# Side-chain changes in a minibinder against a Vibrionaceae transcriptional regulator

The target was a transcriptional regulator from Vibrionaceae, possibly a single domain of the full protein. The binding site lay mainly on its helices and combined nonpolar side chains with polar and charged ones.

Target sequence: MTLDTWLVSISNWYEAKQYDQIETLETLLYSAPNSVWGPALTDDQSKAIACWLDGCLRVFEHTKYHNTKKAYQTLQYASAKLEVAAFNSAADIDIKDWCLKRLQHLTVLSLEFCNQQQDQSTWNKKAHSLIEMHVKLMASLSWNESLNSSNTPNLMSPH

Starting binder sequence: DDDDVDDFIILGLYYAKDPDLLREFLEALKNIPPRYARLIVGSPNFSKLSPEIKEAIRARARRS

This is the structural model for those sequences.
Amino acid sequence: MTLDTWLVSISNWYEAKQYDQIETLETLLYSAPNSVWGPALTDDQSKAIACWLDGCLRVFEHTKYHNTKKAYQTLQYASAKLEVAAFNSAADIDIKDWCLKRLQHLTVLSLEFCNQQQDQSTWNKKAHSLIEMHVKLMASLSWNESLNSSNTPNLMSPH
Amino acid sequence: DDDDVDDFIILGLYYAKDPDLLREFLEALKNIPPRYARLIVGSPNFSKLSPEIKEAIRARARRS
């Protein structure tokens, strides 16, 4: 699927206003073309990554009380994609910065989700693993001066 | 911009709960950009961090 075709498909999902059709959204998210995460920064790429992340968060919100396994897996899927993009040396620096900031946010969201679960024996292990992985990520980052968001005025926010 | 600083501070609270993770985090803080460290020090939520983490961030913020 090309980036243009994918953007039309996800836009149609939002325009249909059938938000209970979560399985259709999931299919779109997991079939998104690789150019969504760079390496090139384009207007369409910027729209696509924001729509993709918003879609992941909608799946999470829809499932978080009724299917905690899927809710957590969706956050982990999104985090894995953002991590790969943030560490892709060929990717535009603004994409890497955007992905890193969102990855940190998803880690917070994942930790909060784990702490809200009643089966703390299972979910506490997941929470500890998240913290451990993020500390290792921090240790291996090549930091840059553009981590100040005031230096990237054209980055989209998800809706 | 303020949202990513707040997320960083929240993660710092989790690192402080485990001595081995705290040690790794303090080491990683030596490499963050001084500009980013200054943004963290300026956050209303900075005071929530443990004394060790606050001093490490302040030390980084003082670098040019």
């Amino acid at each position: 699927m090309t980036l243009d075709t994918w953007l039309v498909s996800i836009s149609n999902w939002y325009e249909a206003k059938q938000y209970d059709q979560i399985e259709t959204l999931e299919t779109l998210l997991y079939s998104a073309p690789n150019s969504v995460w760079g390496p090139a920064l384009t207007d369409d790429q910027s729209k696509a990554i924001a729509c993709w992340l918003d879609g992941c968060l909608r799946v999470f919100e829809h499932t978080k009380y009724h299917n905690t396994k899927k809710a957590y897996q969706t956050l982990q899927y999104a985090s894995a994609k953002l991590e790969v993009a943030a560490f892709n040396s060929a990717a535009d620096i603004d994409i890497k910065d955007w992905c890193l900031k969102r990855l940190q946010h998803l880690t917070v969201l994942s930790l909060e989700f784990c702490n809200q679960q009643q089966d703390q024996s299972t979910w506490n292990k997941k929470a500890h693993s998240l913290i451990e992985m993020h500390v290792k990520l921090m240790a291996s980052l090549s930091w840059n001066e553009s981590l100040n968001s005031s230096n990237t005025p054209n980055l989209m926010s998800p809706h | 911009d303020d949202d990513d600083v707040d997320d960083f501070i929240i993660l710092g609270l989790y690192y402080a709960k485990d001595p081995d993770l705290l040690r790794e985090f303090l080491e990683a803080l030596k490499n963050i950009p001084p500009r980013y460290a200054r943004l963290i020090v300026g956050s209303p939520n900075f005071s929530k961090l443990s004394p060790e983490i606050k001093e490490a961030i302040r030390a980084r913020a003082r670098r040019s």

All structures and binding outcomes described here were computed, and none was measured.

The binder had 64 residues, so every residue numbered above 100 belongs to the target. Binder helix 1 ran from target K101 and H105 past V108 toward I131 and H134. Helix 2 met H128, I131, E132 and V135, while the following loop and helix 3 reached W143. Each variant was made from the best design so far and compared with it.

## Helix 2 and the neighboring face of helix 1

F25I replaced a helix 2 phenylalanine that only grazed target V135. The change was predicted to hurt binding severely. The variant could not be placed on the target with confidence. So slight a contact hardly explained the loss, and the ring may instead have supported the binder's own helix packing.

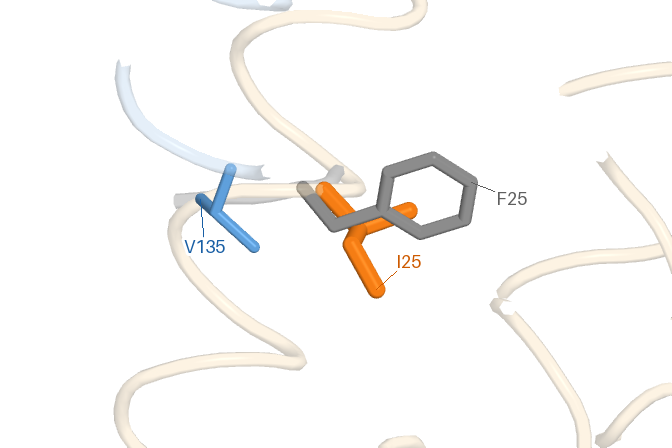
F25I near target V135, overlaid on the earlier pose, with the old side chain gray, the new one orange and target residues blue. Dashes in these pictures mark polar contacts in a single prediction; the text goes by what most predictions agree on, which may be fewer bonds.

A28V enlarged a helix 2 alanine that lay just within reach of target M138 and A139. On the model's evidence, it was a large gain for binding, and it was carried forward. V28 packed against M138, A139 and W143, probably filling space that alanine left open. Binder Y15 gained contact with M138 and a hydrogen bond to the V135 backbone, while F8 left M138.

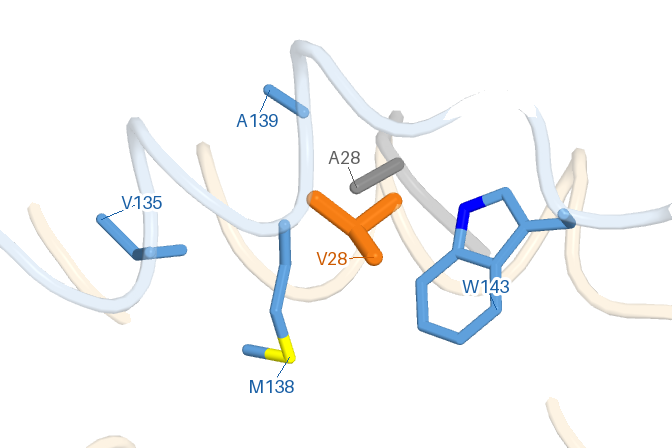
A28V with target V135, M138, A139 and W143.

L21E put a carboxylate where leucine had rested against target H128, I131 and E132. The best design so far remained by far the better predicted binder. No reliable bound arrangement emerged. Glutamate probably suited neither the nonpolar I131 nor the like charge of E132.

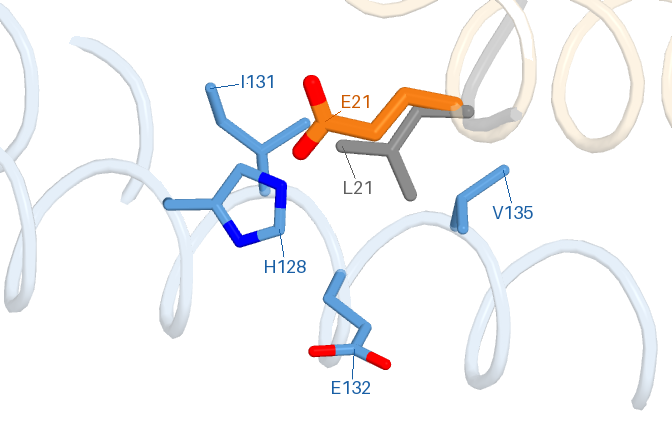
L21E overlaid on the earlier pose, with target H128, I131, E132 and V135.

F8N exchanged a helix 1 ring, then touching target Q104 and W143, for a small amide. For this variant, predicted affinity declined sharply. Its position on the target was uncertain, and asparagine may have supplied too little nonpolar surface or weakened the helix.

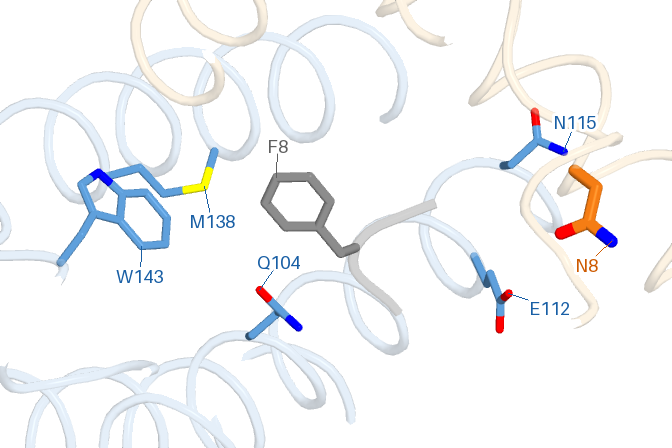
F8N overlaid on the earlier pose, with target residues including Q104, M138 and W143.

E24V removed the charge from a helix 2 residue that lay against target V135. In its presence, modelled binding appeared diminished. V24 still touched V135, so the contacts did not explain the result. Glutamate's longer reach or greater helix propensity may have mattered.

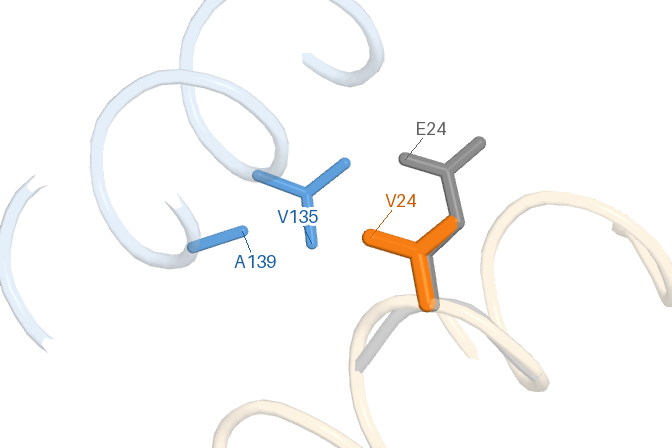
E24V with target V135 and A139, the old binder overlaid on the new pose.

V28Y introduced a large aromatic group where valine met target M138, A139 and W143. Put simply, the binder was expected to hold the target much less tightly. Y28 kept only M138, the binder shifted, and contacts from F8 to Q104 and I32 to W143 were among those lost. The ring was probably too large for the space.

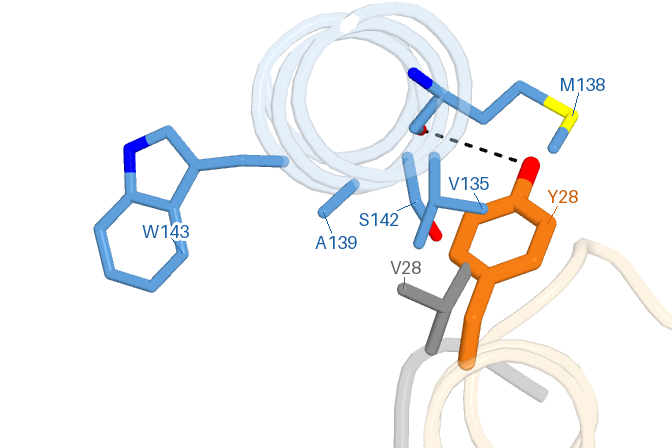
V28Y with target V135, M138, A139, S142 and W143.

## Helix 3 and the target's C-terminal segment

R35G removed a helix 3 side chain that brushed target S150 and N151. The change was neutral for predicted binding and was not retained. G35 had no persistent target contact, and V28 lost its contact with W143, suggesting that neither interaction had contributed much.

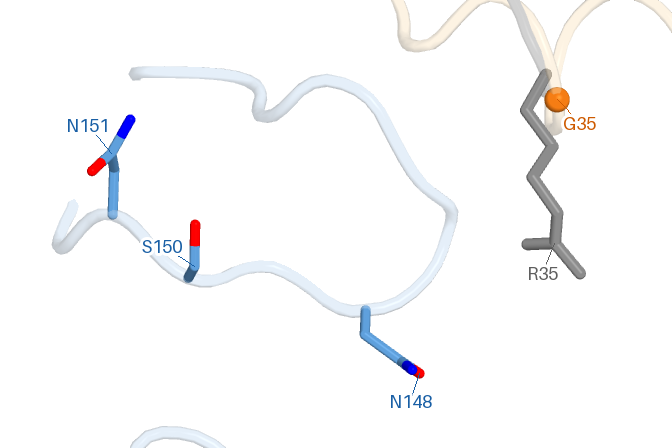
R35G with target N148, S150 and N151.

## The nonpolar surfaces around target V108 and V135

G12A/V28A added a methyl group to a helix 1 glycine with no lasting target contact and trimmed the valine touching M138, A139 and W143. As modelled, the pair was a loss for binding. A12 made no stable contact, A28 kept M138 and A139, and the binder shifted, losing the hydrogen bond from its D18 to target H128. The earlier A28V result pointed to the smaller residue at 28 as the likely cause.

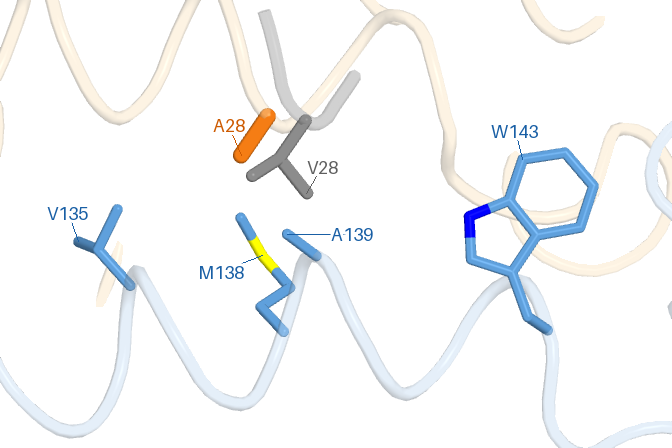
V28A with target V135, M138, A139 and W143.

I10W placed a bulky indole where helix 1 isoleucine touched target V108. The best design so far was predicted to remain the better binder. W10 still met only V108, while the D18 bond to H128 and the packing of F25 on M138 disappeared. The extra bulk may have disturbed how both helices sat.

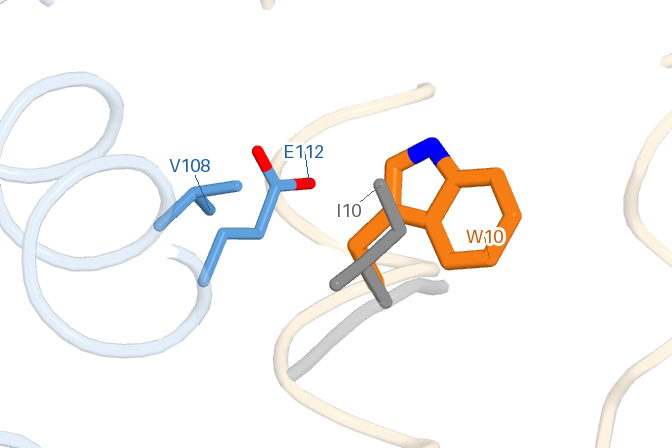
I10W with target V108 and E112.

E24D shortened the acidic side chain beside target V135 by one methylene. For this variant, computed affinity declined. D24 kept V135, but binder Y15 lost its bond to the V135 backbone and its contact with M138. Together with E24V, this suggested that neither charge nor nonpolar contact alone could replace a long, helix-favoring glutamate.

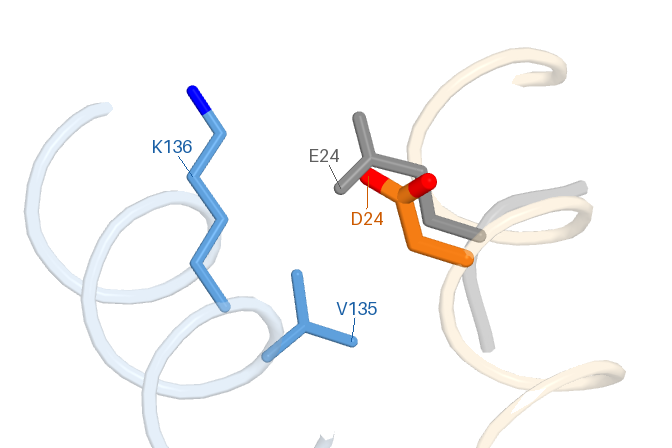
E24D with target V135 and K136.

L21I moved the branch point of the side chain contacting target H128, I131 and E132. With this change, predicted binding appeared enhanced, and the variant became the best design so far. I21 kept all three partners and added V135, while F8 regained M138 and L11 regained T107. Isoleucine probably fitted this patch more closely while preserving its nonpolar character.

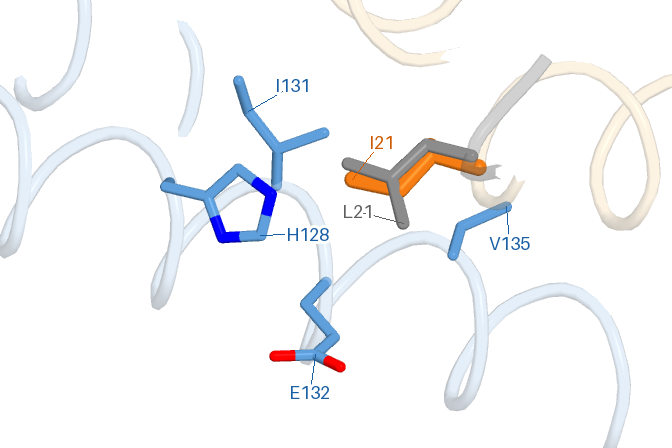
L21I with target H128, I131, E132 and V135.

Y15I/Y36K replaced two tyrosines. Y15 had packed against target I131, V135 and M138 and hydrogen-bonded to H134, while Y36 in helix 3 had touched W143 and L155. In short, the pair was predicted to tighten binding, and both changes were kept. I15 retained I131 and V135, and K36 had no regular partner. Binder L11 gained H134 and F25 regained M138, perhaps because a smaller residue at 15 let them settle closer, although neither change was tested alone.

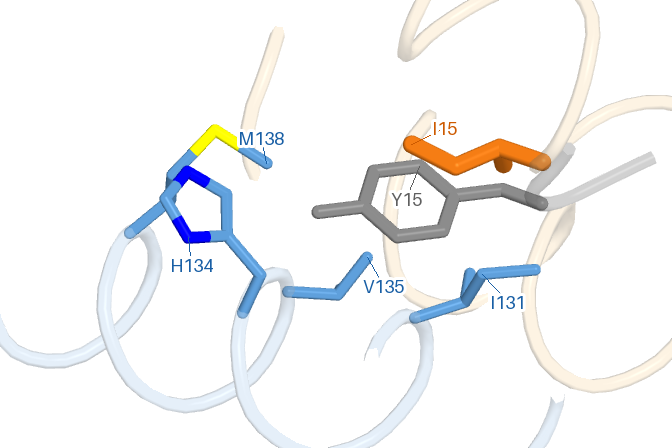
Y15I with target I131, H134, V135 and M138.

V28I added one carbon to the valine now lying against target M138 and A139. The change made essentially no difference to predicted binding and was not adopted. I28 also reached V135. The space apparently accepted either medium-sized branched residue, with little to gain from the added contact.

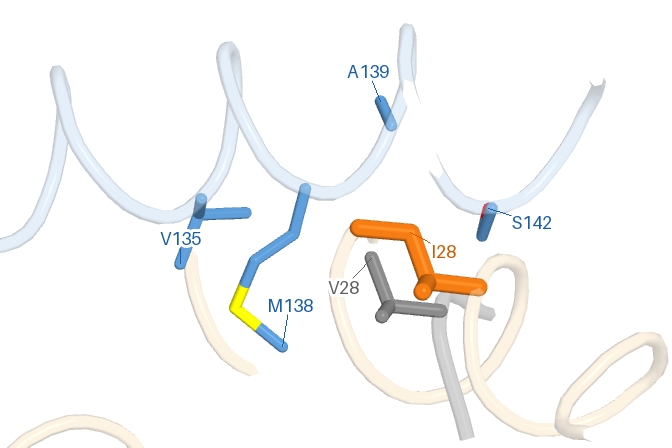
V28I with target V135, M138, A139 and S142.

N31S shortened a residue at the end of helix 2 that had no consistent target contact. Judged by the model, it was inconsequential for binding, and asparagine stayed. S31 formed a hydrogen bond to target S142, which may merely have replaced comparable bonds to water.

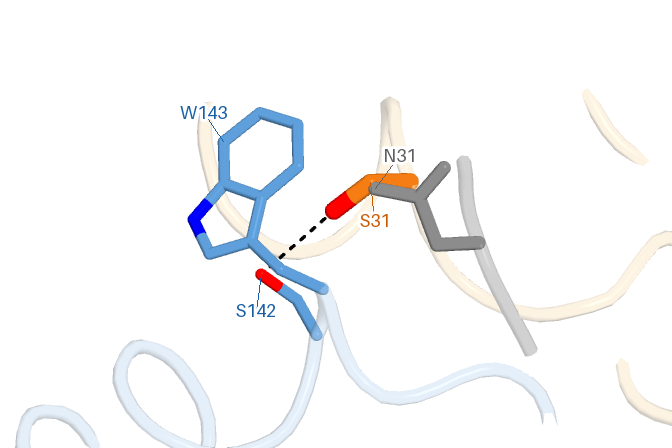
N31S with target S142 and W143.

## Helix 1 along target K101 to V108

D4N/L11Y altered two helix 1 residues. D4 had touched target K101 and hydrogen-bonded to Q104 through both backbone and side chain, while L11 sat among Q104, T107, V108 and H134. The best design so far was expected to bind far better than this variant. N4 kept only K101, whereas Y11 bonded to the Q104 backbone and extended to L111. Crowding by the ring, the lost charge and bonds at position 4, or both could have been responsible.

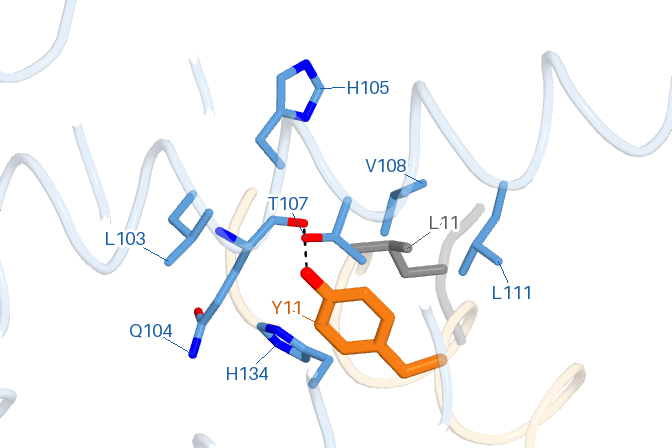
L11Y with target residues including Q104, T107, V108, L111 and H134.

D4L/D7T removed two carboxylates, that of D4 beside target K101 and Q104, and that of D7, which touched Q104, H105 and V108 and hydrogen-bonded to H105. For this variant, predicted affinity fell. L4 kept K101 and the backbone bond to Q104. T7 bonded to Q104 and still touched H105, but lost V108 and the H105 bond. Less negative charge near K101 and H105 was a plausible cause, though the two effects were not separated.

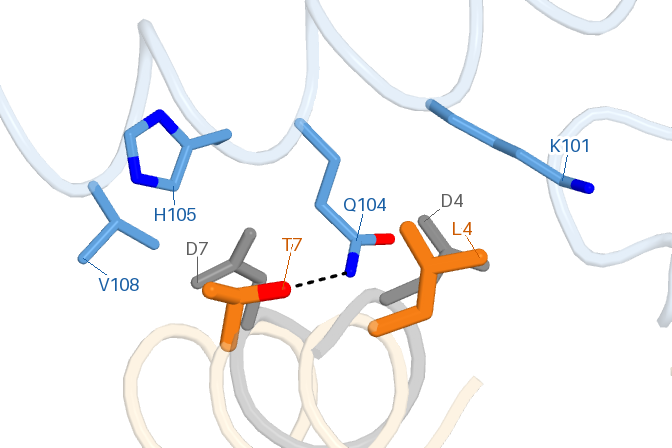
D4L and D7T with target K101, Q104, H105 and V108.

I10T substituted a smaller, polar residue for the isoleucine on target V108. In its presence, computed binding appeared unaffected, and isoleucine was retained. T10 maintained the V108 contact, and binder Y14 gained one with E112. Given the tryptophan result, a compact branched side chain seemed sufficient here.

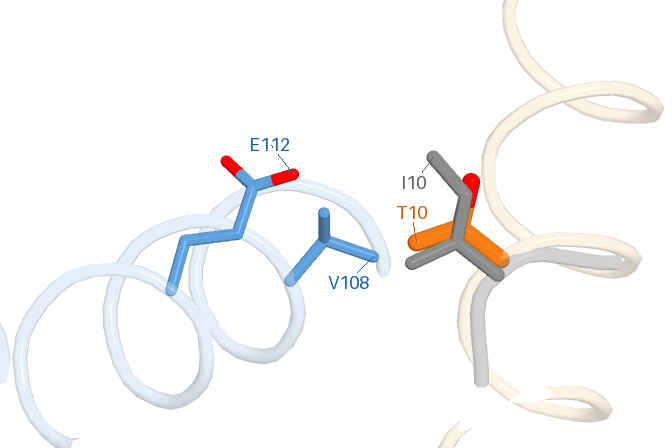
I10T with target V108 and E112.

D4E/I32M lengthened the acid beside target K101 and Q104 and replaced a loop isoleucine that no longer touched the target consistently. In plain terms, the variant was predicted to bind about as tightly as before, and it was not carried forward. E4 formed a salt bridge with K101 but lost the side-chain bond to Q104. M32 and V28 engaged W143, and P33 met L147. The exchange at position 4 may have been even and the other contacts of little value, although opposing effects could not be excluded.

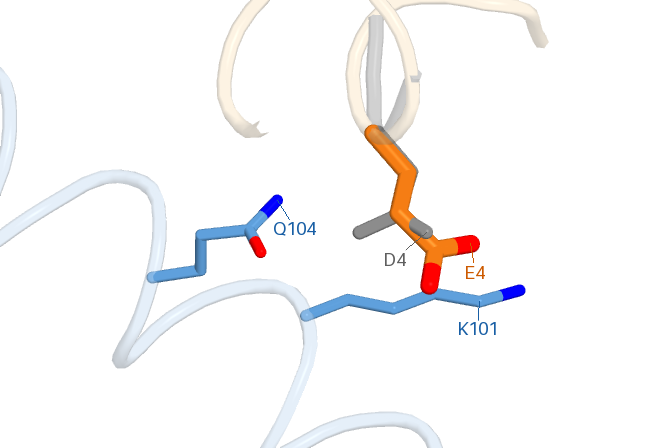
D4E with target K101 and Q104, the old binder overlaid on the new pose.

## The interface as a whole

The best design overall was Y15I/L21I/A28V/Y36K. It was predicted to bind far better than the starting design, and its interface was modelled with confidence.

Final binder sequence: DDDDVDDFIILGLYIAKDPDILREFLEVLKNIPPRKARLIVGSPNFSKLSPEIKEAIRARARRS

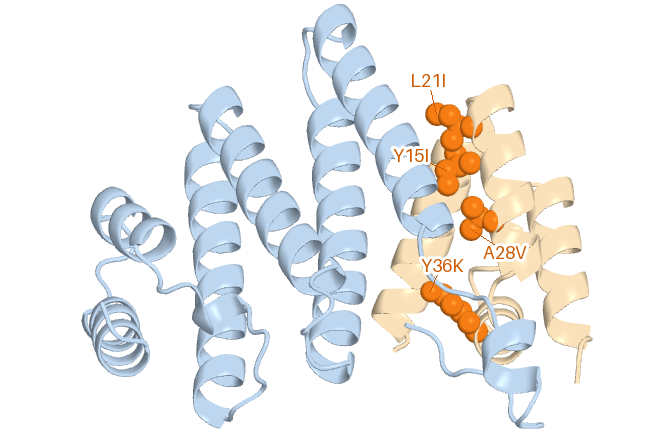
The final complex, with the target pale blue, the binder pale orange and side chains that differ from the start as orange spheres.

The predictions favored an interface carried by binder helices 1 and 2. On helix 1, acidic residues at 4 and 7 faced target K101, Q104 and H105, F8 lay against Q104, and L11 sat among Q104, T107, V108 and H134. Y14 and I15 covered L111, I131 and V135. The preferences at 4, 7, 11 and 15, like that for lysine at 36, rested on paired changes. After the loop, where D18 bonded to target H128, helix 2 did best with isoleucine at 21, glutamate at 24, phenylalanine at 25, and valine or isoleucine at 28 against M138 and A139.

The predictions disfavored an acid at 21, shorter side chains at 24, the tested replacements of the rings at 8 and 25, and large aromatics at 10, 28 and possibly 11. Added contacts with target S142 or W143 brought no evident benefit in the N31S and D4E/I32M variants. What the model favored most consistently was closely fitting, medium-sized nonpolar side chains along the target helix from I131 to A139.